# Shaping a minibinder for a bacterial AraC-family regulator

The surface this binder covers, on a bacterial transcriptional regulator of the AraC family, is mostly helical. Leucine, isoleucine and aromatic side chains make it greasy, while lysines and an arginine add positive charge.

The target sequence is MNVNQETLEKISTMSGTKLKNLFKEKYGQSITEYTQGKRMNVAETLLLNTKLPIKEIAQSVGYSSHSKFSIYYKRYKGKLPSEVRNLTCDHHNLNCDCSD

The starting binder, 67 residues folded into three helices, is PMTEKEYRLERLQKAIKELKKAAKNNKKPKEIKEILDMLEELVDVAQILPDPEAEPLIDMMFEILNP

Backbone model:
């Protein structure tokens, strides 16, 4: 009858498995691996190239929880955001926000 | 002003939100919600990607949702 009902029927017959296979065939990764990898790469660029507070970086890449962002970032990059920031941050510079 | 990418993503996001509401009254709400949650994740990531990288994701989601 309406467009939403027709689309719901289409989606219900597609199955989550079909969407996952389509995505993996096209991008070579699962949806979760792809999206989390992209968020962490954008976050790393911001950590290395800006002085934005780590809390603001987390929010800009879609995390409302600073601590959750830090855990996932370490899982993907091998270091905490603060550890990456410290590699590029002059600790003697008062304008540097290196907190997690 | 709103860019073409931002406009297309807003349309996808609105469609997903409407479909989630409609799916609650369906017989298989969990299966439909799982797919819509996956598409919503792709919308969210497309917002932070450069336009050339986001475009294929947006195209794929338009094909699925046909909003």
């Amino acid at each position: 009858m309406n467009v939403n009902q027709e689309t719901l029927e289409k989606i219900s017959t597609m199955s989550g498995t079909k969407l996952k296979n389509l995505f993996k065939e096209k991008y070579g990764q699962s949806i979760t691996e792809y999206t989390q990898g992209k968020r962490m790469n954008v976050a790393e660029t911001l950590l290395l190239n800006t002085k934005l507070p780590i809390k603001e970086i987390a929010q800009s890449v879609g995390y409302s929880s600073h601590s959750k962002f830090s855990i996932y970032y370490k899982r993907y990059k091998g270091k905490l955001p603060s550890e990456v920031r410290n590699l590029t941050c002059d600790h003697h510079n008062l304008n540097c926000d290196c907190s997690d | 002003p709103m860019t073409e990418k931002e406009y297309r993503l807003e349309r996808l996001q609105k469609a997903i939100k409407e479909l989630k509401k409609a799916a609650k009254n369906n017989k298989k709400p969990k299966e439909i919600k799982e797919i819509l949650d996956m598409l919503e994740e792709l919308v969210d990531v497309a917002q932070i990607l450069p336009d050339p990288e986001a475009e294929p994701l947006i195209d794929m989601m338009f094909e699925i949702l046909n909003p």

All structures and binding effects here are inferred by computation, not observed in experiments. Each variant adds mutations to the working design, the best binder so far.

## 1. L19T and I48N

The binder's Leu19 rests against the target's Asn4, Thr7 and Leu8, and its Ile48 against Arg39, Val42 and Val61. How is predicted binding affected? Very negatively. No reliable bound structure emerges, perhaps because polar side chains replace hydrophobic ones at both ends of the interface.

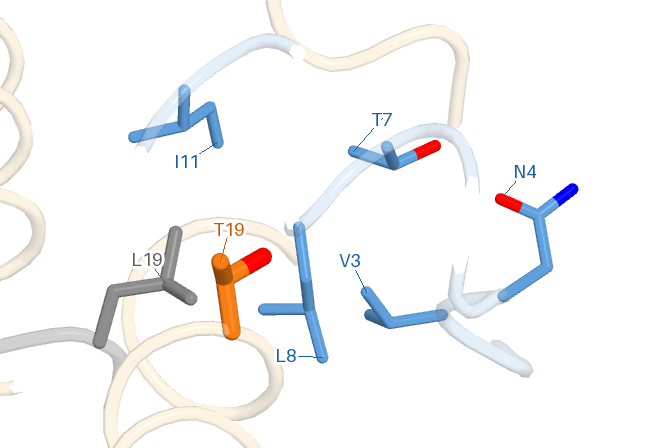
L19T near target Thr7 and Leu8, with the old side chain gray, the new one orange and target residues blue. The close-ups each come from a single predicted structure, whose polar contacts are dashed; a bond that most other predictions lack is treated as absent in the text.

## 2. L42I and L57F

Binder Leu42 touches target Phe23 and Ile31, while binder Leu57 touches target Tyr27 and Tyr34. Do these mutations disrupt association? Yes, severely, the prediction says. Both positions keep their partners, and binder Phe57 adds target Phe23, so the contacts don't explain the loss.

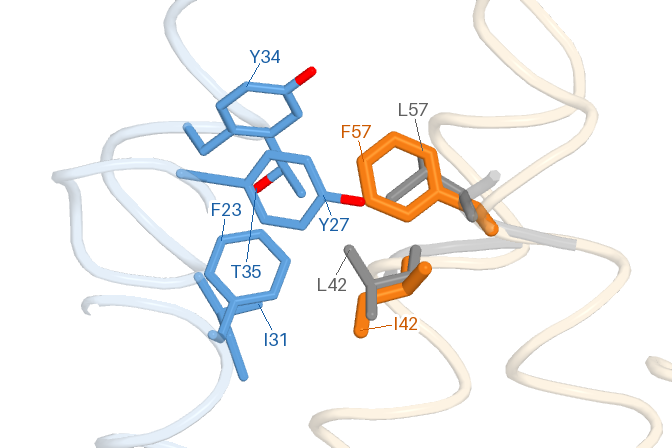
L57F and L42I beside target Phe23, Tyr27, Ile31 and Tyr34.

## 3. E41G and E53P

The binder's Glu41 hydrogen-bonds to target Thr35 and forms a salt bridge with Arg39; its Glu53 bridges to target Lys38. Does this variant hold on more tightly? Seemingly not: its predicted grip loosens greatly, leaving no trustworthy pose. Both charge pairs are removed, and glycine and proline may also unsettle the helices.

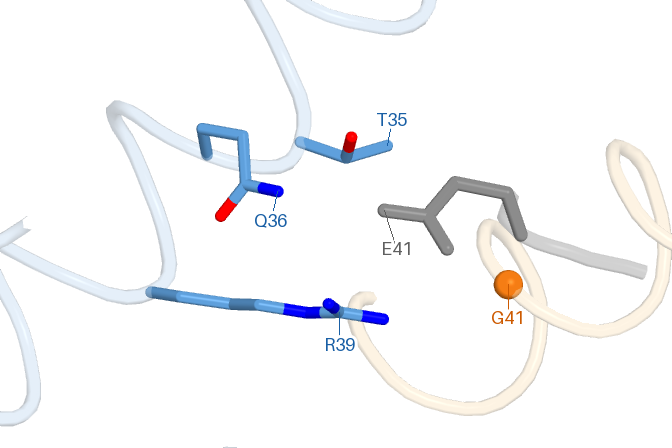
E41G near target Thr35 and Arg39.

## 4. L19M, A23R and V45E

Binder Leu19 and, faintly, Ala23 meet target Leu8, while binder Val45 lies against target Thr35 and Arg39. What do these mutations do to the complex? They weaken it sharply in the model, which cannot place the binder with confidence. Glutamate might seem suited to that arginine, but any benefit is hidden in this combination.

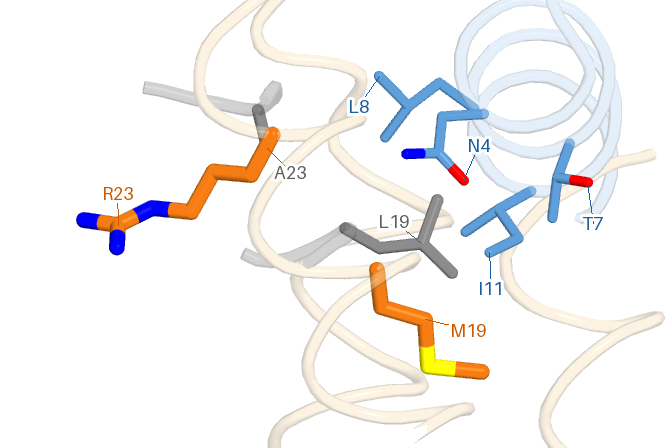
L19M and A23R near target Thr7 and Leu8, overlaid on the earlier pose.

## 5. A23W, V45S and I48L

Binder Ala23 grazes target Leu8, and binder Val45 and Ile48 share target Arg39. Is it true that this variant and the working design bind about equally? No, the variant is predicted to bind far worse, with no dependable pose. Tryptophan may crowd a small space, or the other two may loosen the packing.

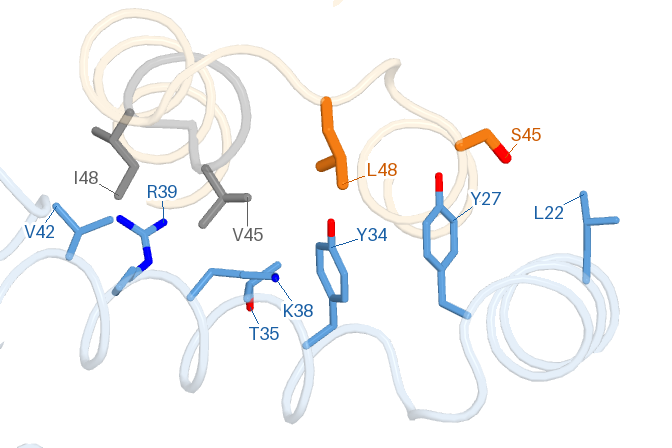
I48L and V45S near target Thr35, Arg39 and Val42, overlaid on the earlier pose.

## 6. I35F and E63Y

Binder Ile35 sits against target Ile11, Ser15 and Gly16, and binder Glu63 makes a backbone hydrogen bond with target Lys10. Should we expect a boost? No, expect essentially no change, so the working design stays.

The phenylalanine reaches target Ile11, Met14 and Leu19, the tyrosine only brushes Lys10, and binder Glu34 loses its salt bridge to target Lys20. Gains and losses may cancel.

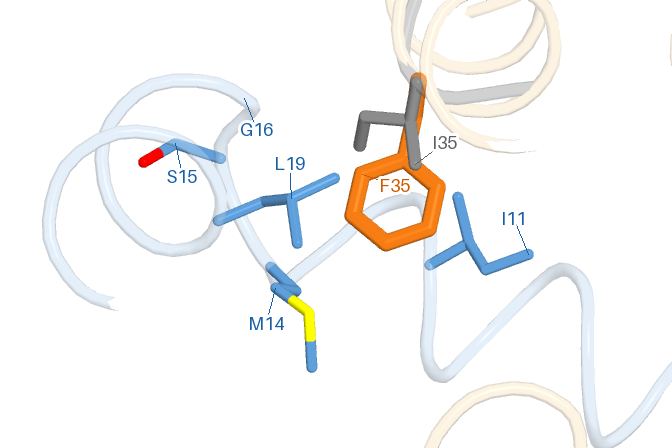
I35F beside target Ile11, Met14 and Leu19.

## 7. M38E and E63Q

Binder Met38 lies among target Gly16, Leu19, Lys20 and Ile31, and binder Glu63 bonds with target Lys10. How does predicted binding respond? Very badly.

The new glutamate pairs with target Lys20 but gives up methionine's packing, and the glutamine finds no lasting partner. The binder shifts, and its Glu34 and Glu41 lose their salt bridges, which may outweigh the new one.

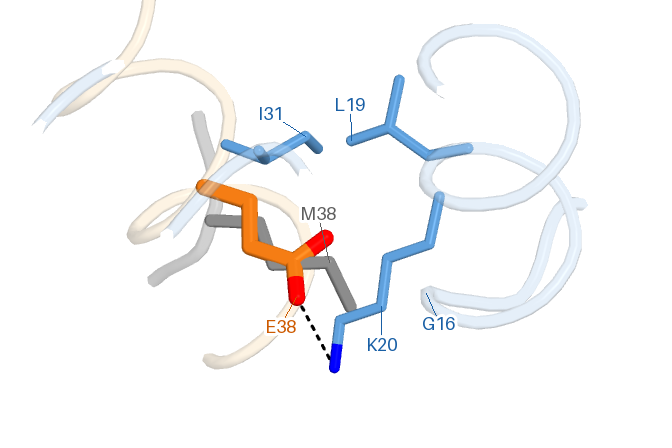
M38E beside target Leu19, Lys20 and Ile31.

## 8. L57I and M60Y

Binder Leu57 contacts target Tyr27 and Tyr34, and binder Met60 contacts target Phe23. Is association disrupted? Yes, the model finds it weaker.

The tyrosine spreads across target Leu19, Phe23 and Tyr27, but the isoleucine keeps only Tyr34, and binder Glu53 loses target Lys38. Those losses could mask a useful ring at position 60.

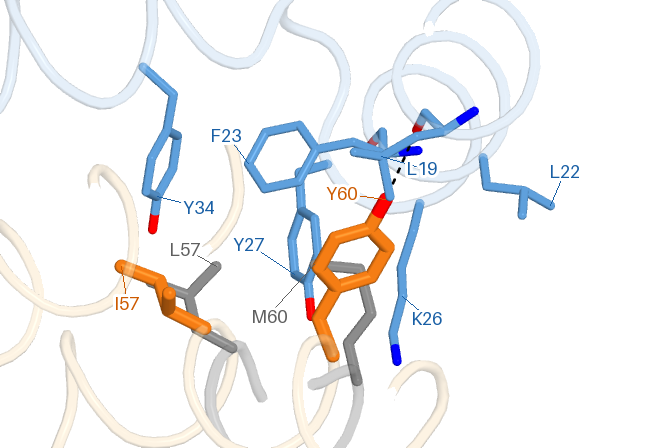
M60Y and L57I among target Leu19, Phe23, Tyr27 and Tyr34.

## 9. E18G and L57S

Binder Glu18 skims target Asn4, while binder Leu57 leans on target Tyr27 and Tyr34. Is this variant's hold tighter? Apparently not: the predicted hold is much looser, and no convincing complex forms. Serine is probably too small and polar for those rings, and glycine may soften the first helix.

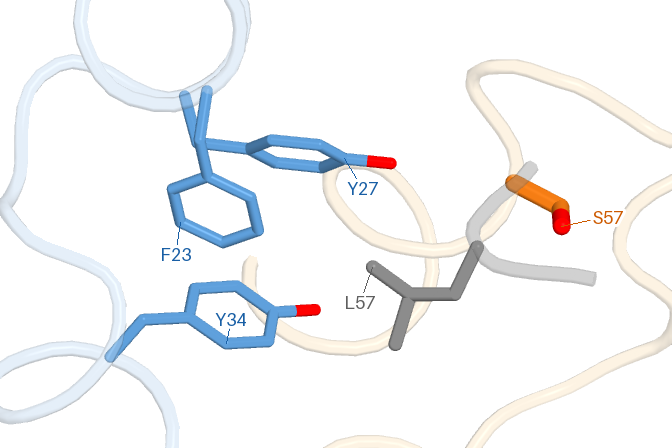
L57S near target Tyr27 and Tyr34, overlaid on the earlier pose.

## 10. D44K and P56M

Binder Asp44 lightly touches target Arg39, as binder Pro56 does target Lys26 and Tyr27. What happens to the strength of the complex? It falls in the prediction.

Both replacements remain marginal contacts. Binder Val45 gains target Lys38, but binder Glu41 loses Thr35, possibly because a lysine beside the target's arginine disturbs this region.

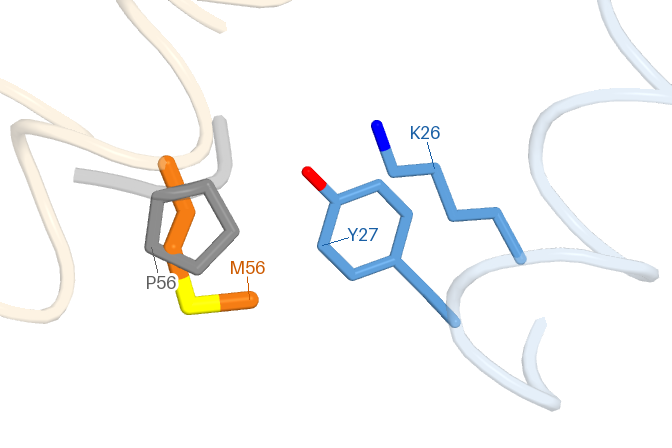
P56M beside target Lys26 and Tyr27.

## 11. L19M, A23G and L49Q

Binder Leu19 and, more loosely, Ala23 adjoin target Leu8, while binder Leu49, in a loop, rests on target Lys38. Do variant and working design bind about equally? No, predicted binding is far worse, with no settled pose. Losing either leucine's fit could be responsible.

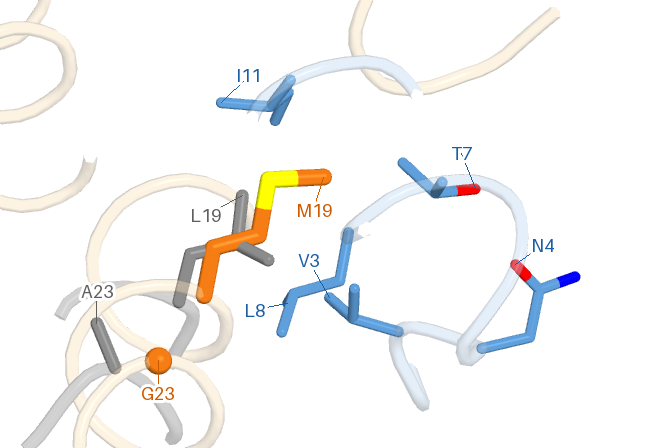
L19M and A23G near target Thr7 and Leu8.

## 12. I48V, E53M and L57M

The binder's Ile48 touches target Arg39, Val42 and Val61, its Glu53 pairs with Lys38, and its Leu57 meets Tyr27 and Tyr34. Is a boost likely? No, expect a steep decline, with no credible bound arrangement. All the replacements are hydrophobic, so greasiness alone seems a poor substitute for shape and charge pairing.

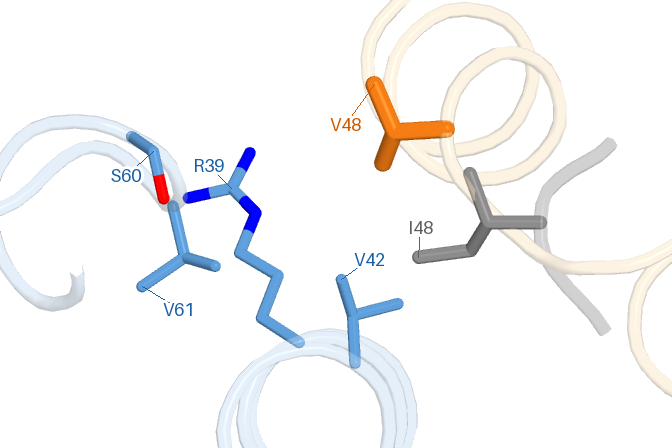
I48V near target Arg39, Val42 and Val61.

## 13. L19F and L65K

Binder Leu19 nestles against target Asn4, Thr7 and Leu8, and binder Leu65 grazes target Thr7 and Ile11. Which way does predicted binding move? Far downward, and the binder's placement becomes uncertain. The ring may be too bulky, or the lysine unwelcome near the target's hydrophobic Ile11.

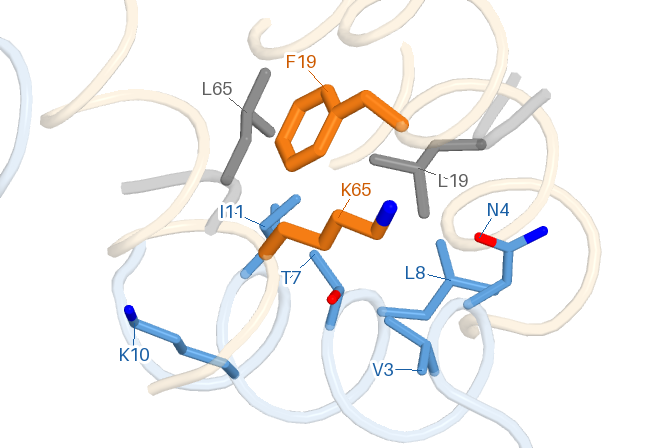
L19F and L65K near target Thr7, Leu8 and Ile11, overlaid on the earlier pose.

## 14. R11E and M60F

Binder Arg11 has no stable target contact, and binder Met60 touches target Phe23. Do these mutations disrupt association? No, they are predicted to promote it, and this variant becomes the working design.

The phenylalanine settles among target Leu19, Leu22, Phe23 and Tyr27, plausibly filling that hydrophobic patch better. The binder's new Glu11 and its Ala15 reach target Met1, and its Glu18 and Leu19 reach Val3, although its Glu34 loses target Lys20. Either mutation could supply the gain.

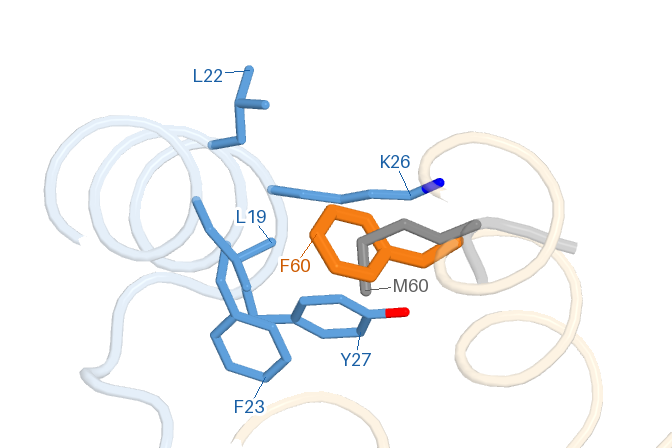
M60F among target Leu19, Leu22, Phe23 and Tyr27.

## 15. A23G and M38D

Binder Ala23 brushes target Leu8, and binder Met38 touches target Gly16, Leu19, Lys20 and Ile31. Does this variant cling more tightly? Seemingly not: its predicted grip stays similar, and neither mutation is kept.

The aspartate bridges to target Lys20 and still touches Ile31. Binder Glu34 regains Lys20 and binder Leu39 reaches target Leu19, but binder Ala22 and Val45 lose contacts, perhaps evening things out.

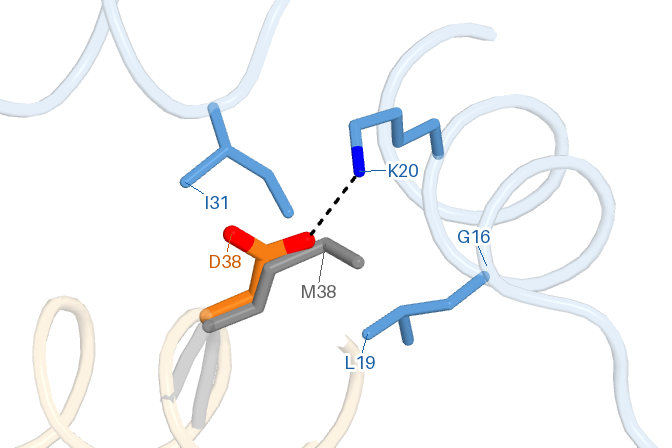
M38D beside target Lys20 and Ile31.

## 16. K17S and P67Q

Binder Lys17 has no regular partner on the target, while binder Pro67 rests on target Glu6. What do these mutations do to the complex's computed strength? Nothing notable, and the working design stands.

Neither replacement holds a contact, and binder Asn66 loses its backbone hydrogen bond with target Lys10. These peripheral interactions probably contribute little.

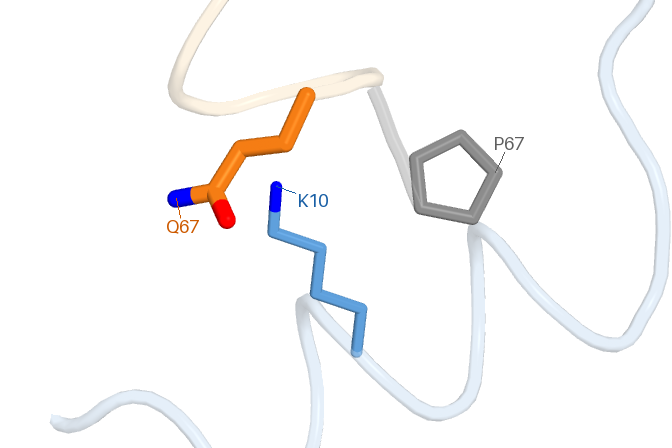
P67Q near target Lys10, with the old binder overlaid on the new pose.

## 17. A15Y, I48W and L57Y

The binder's Ala15 touches target Met1, its Ile48 meets Arg39, Val42 and Val61, and its Leu57 now contacts Phe23, Tyr27 and Tyr34. Is binding about the same with this variant? No, it is predicted to be much worse.

Binder Tyr15 hydrogen-bonds to target Thr7, but the tryptophan only skims target Lys38 and Val42, and binder Tyr57 loses Tyr27. Binder Glu41's hydrogen bond to target Thr35 also goes. The rings may be too large to seat properly.

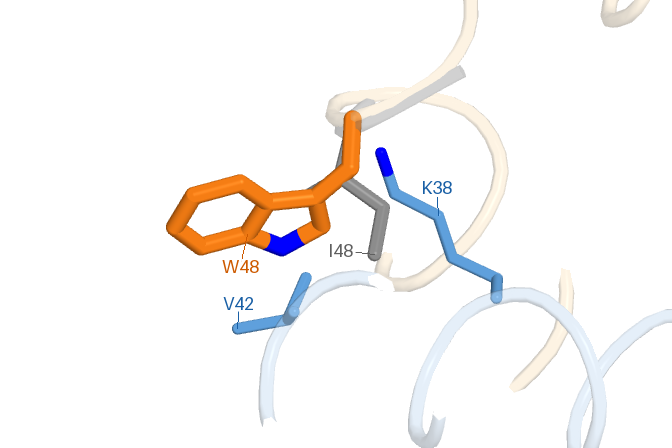
I48W near target Lys38 and Val42, with the old binder overlaid on the new pose.

## 18. I35V, M38D and E40Q

The binder's Ile35 now touches target Ile11, Met14, Ser15 and Leu19, its Met38 lies between Gly16, Leu19, Lys20 and Ile31, and its Glu40 has no steady partner. Should we expect stronger binding? Yes, a boost is predicted, and all three mutations are kept.

The valine retains target Ile11 and Met14, the aspartate bridges to Lys20 while touching Leu19 and Ile31, and binder Leu39 gains target Leu19. The glutamine stays clear of the target. Smaller side chains may let the helix sit more snugly, but M38D brought no gain alongside A23G, so it cannot take sole credit.

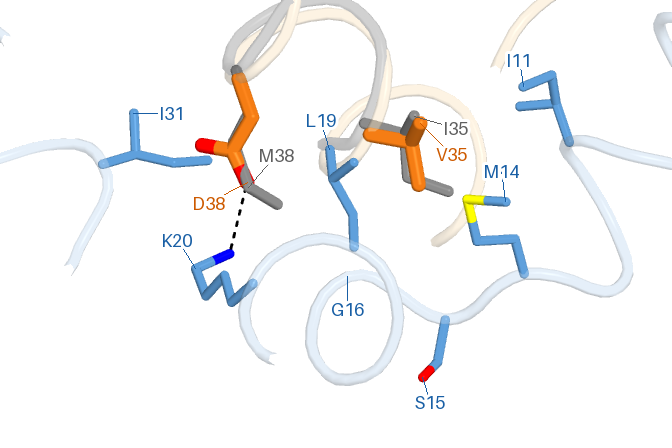
I35V and M38D among target Ile11, Met14, Leu19, Lys20 and Ile31.

## What this target wants from a binder

The best design carries R11E, I35V, M38D, E40Q and M60F. It has a confidently modelled interface and is predicted to bind better than the starting binder.

Its sequence is PMTEKEYRLEELQKAIKELKKAAKNNKKPKEIKEVLDDLQELVDVAQILPDPEAEPLIDFMFEILNP

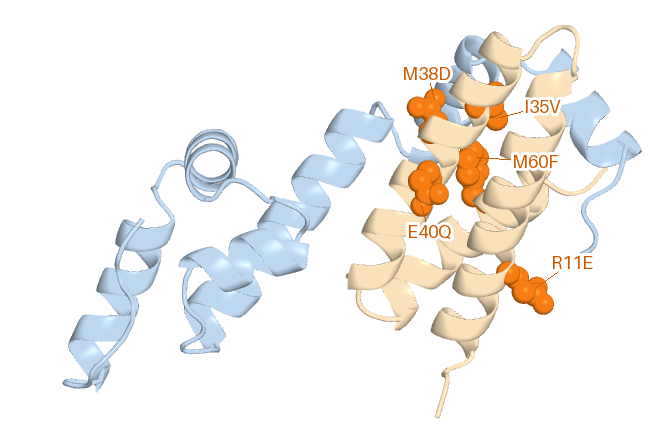
The final complex, with the target pale blue, the binder pale orange and the mutated side chains as orange spheres.

The predictions favor a broad hydrophobic face built mostly from medium-sized side chains. The binder's Leu19 and Ile32 cover target Leu8, its Val35 meets Ile11 and Met14, its Leu42 and Leu57 flank Phe23, and its Ile48 sits against Val42 and Val61. A ring fits at binder position 60, where phenylalanine meets target Leu19, Leu22 and Phe23.

They also favor acids opposite the target's positive charges: binder Asp38 with Lys20, Glu41 with Arg39 and Glu53 with Lys38. At position 38, aspartate looks safer than the longer glutamate. Binder positions 17 and 67 appear forgiving.

Above all, the predictions argue against replacing binder Leu19, Ile48 or Leu57, or removing the acids at 41 and 53. Every variant that did so fared worse, even with similar side chains, though each carried other mutations that may share the blame.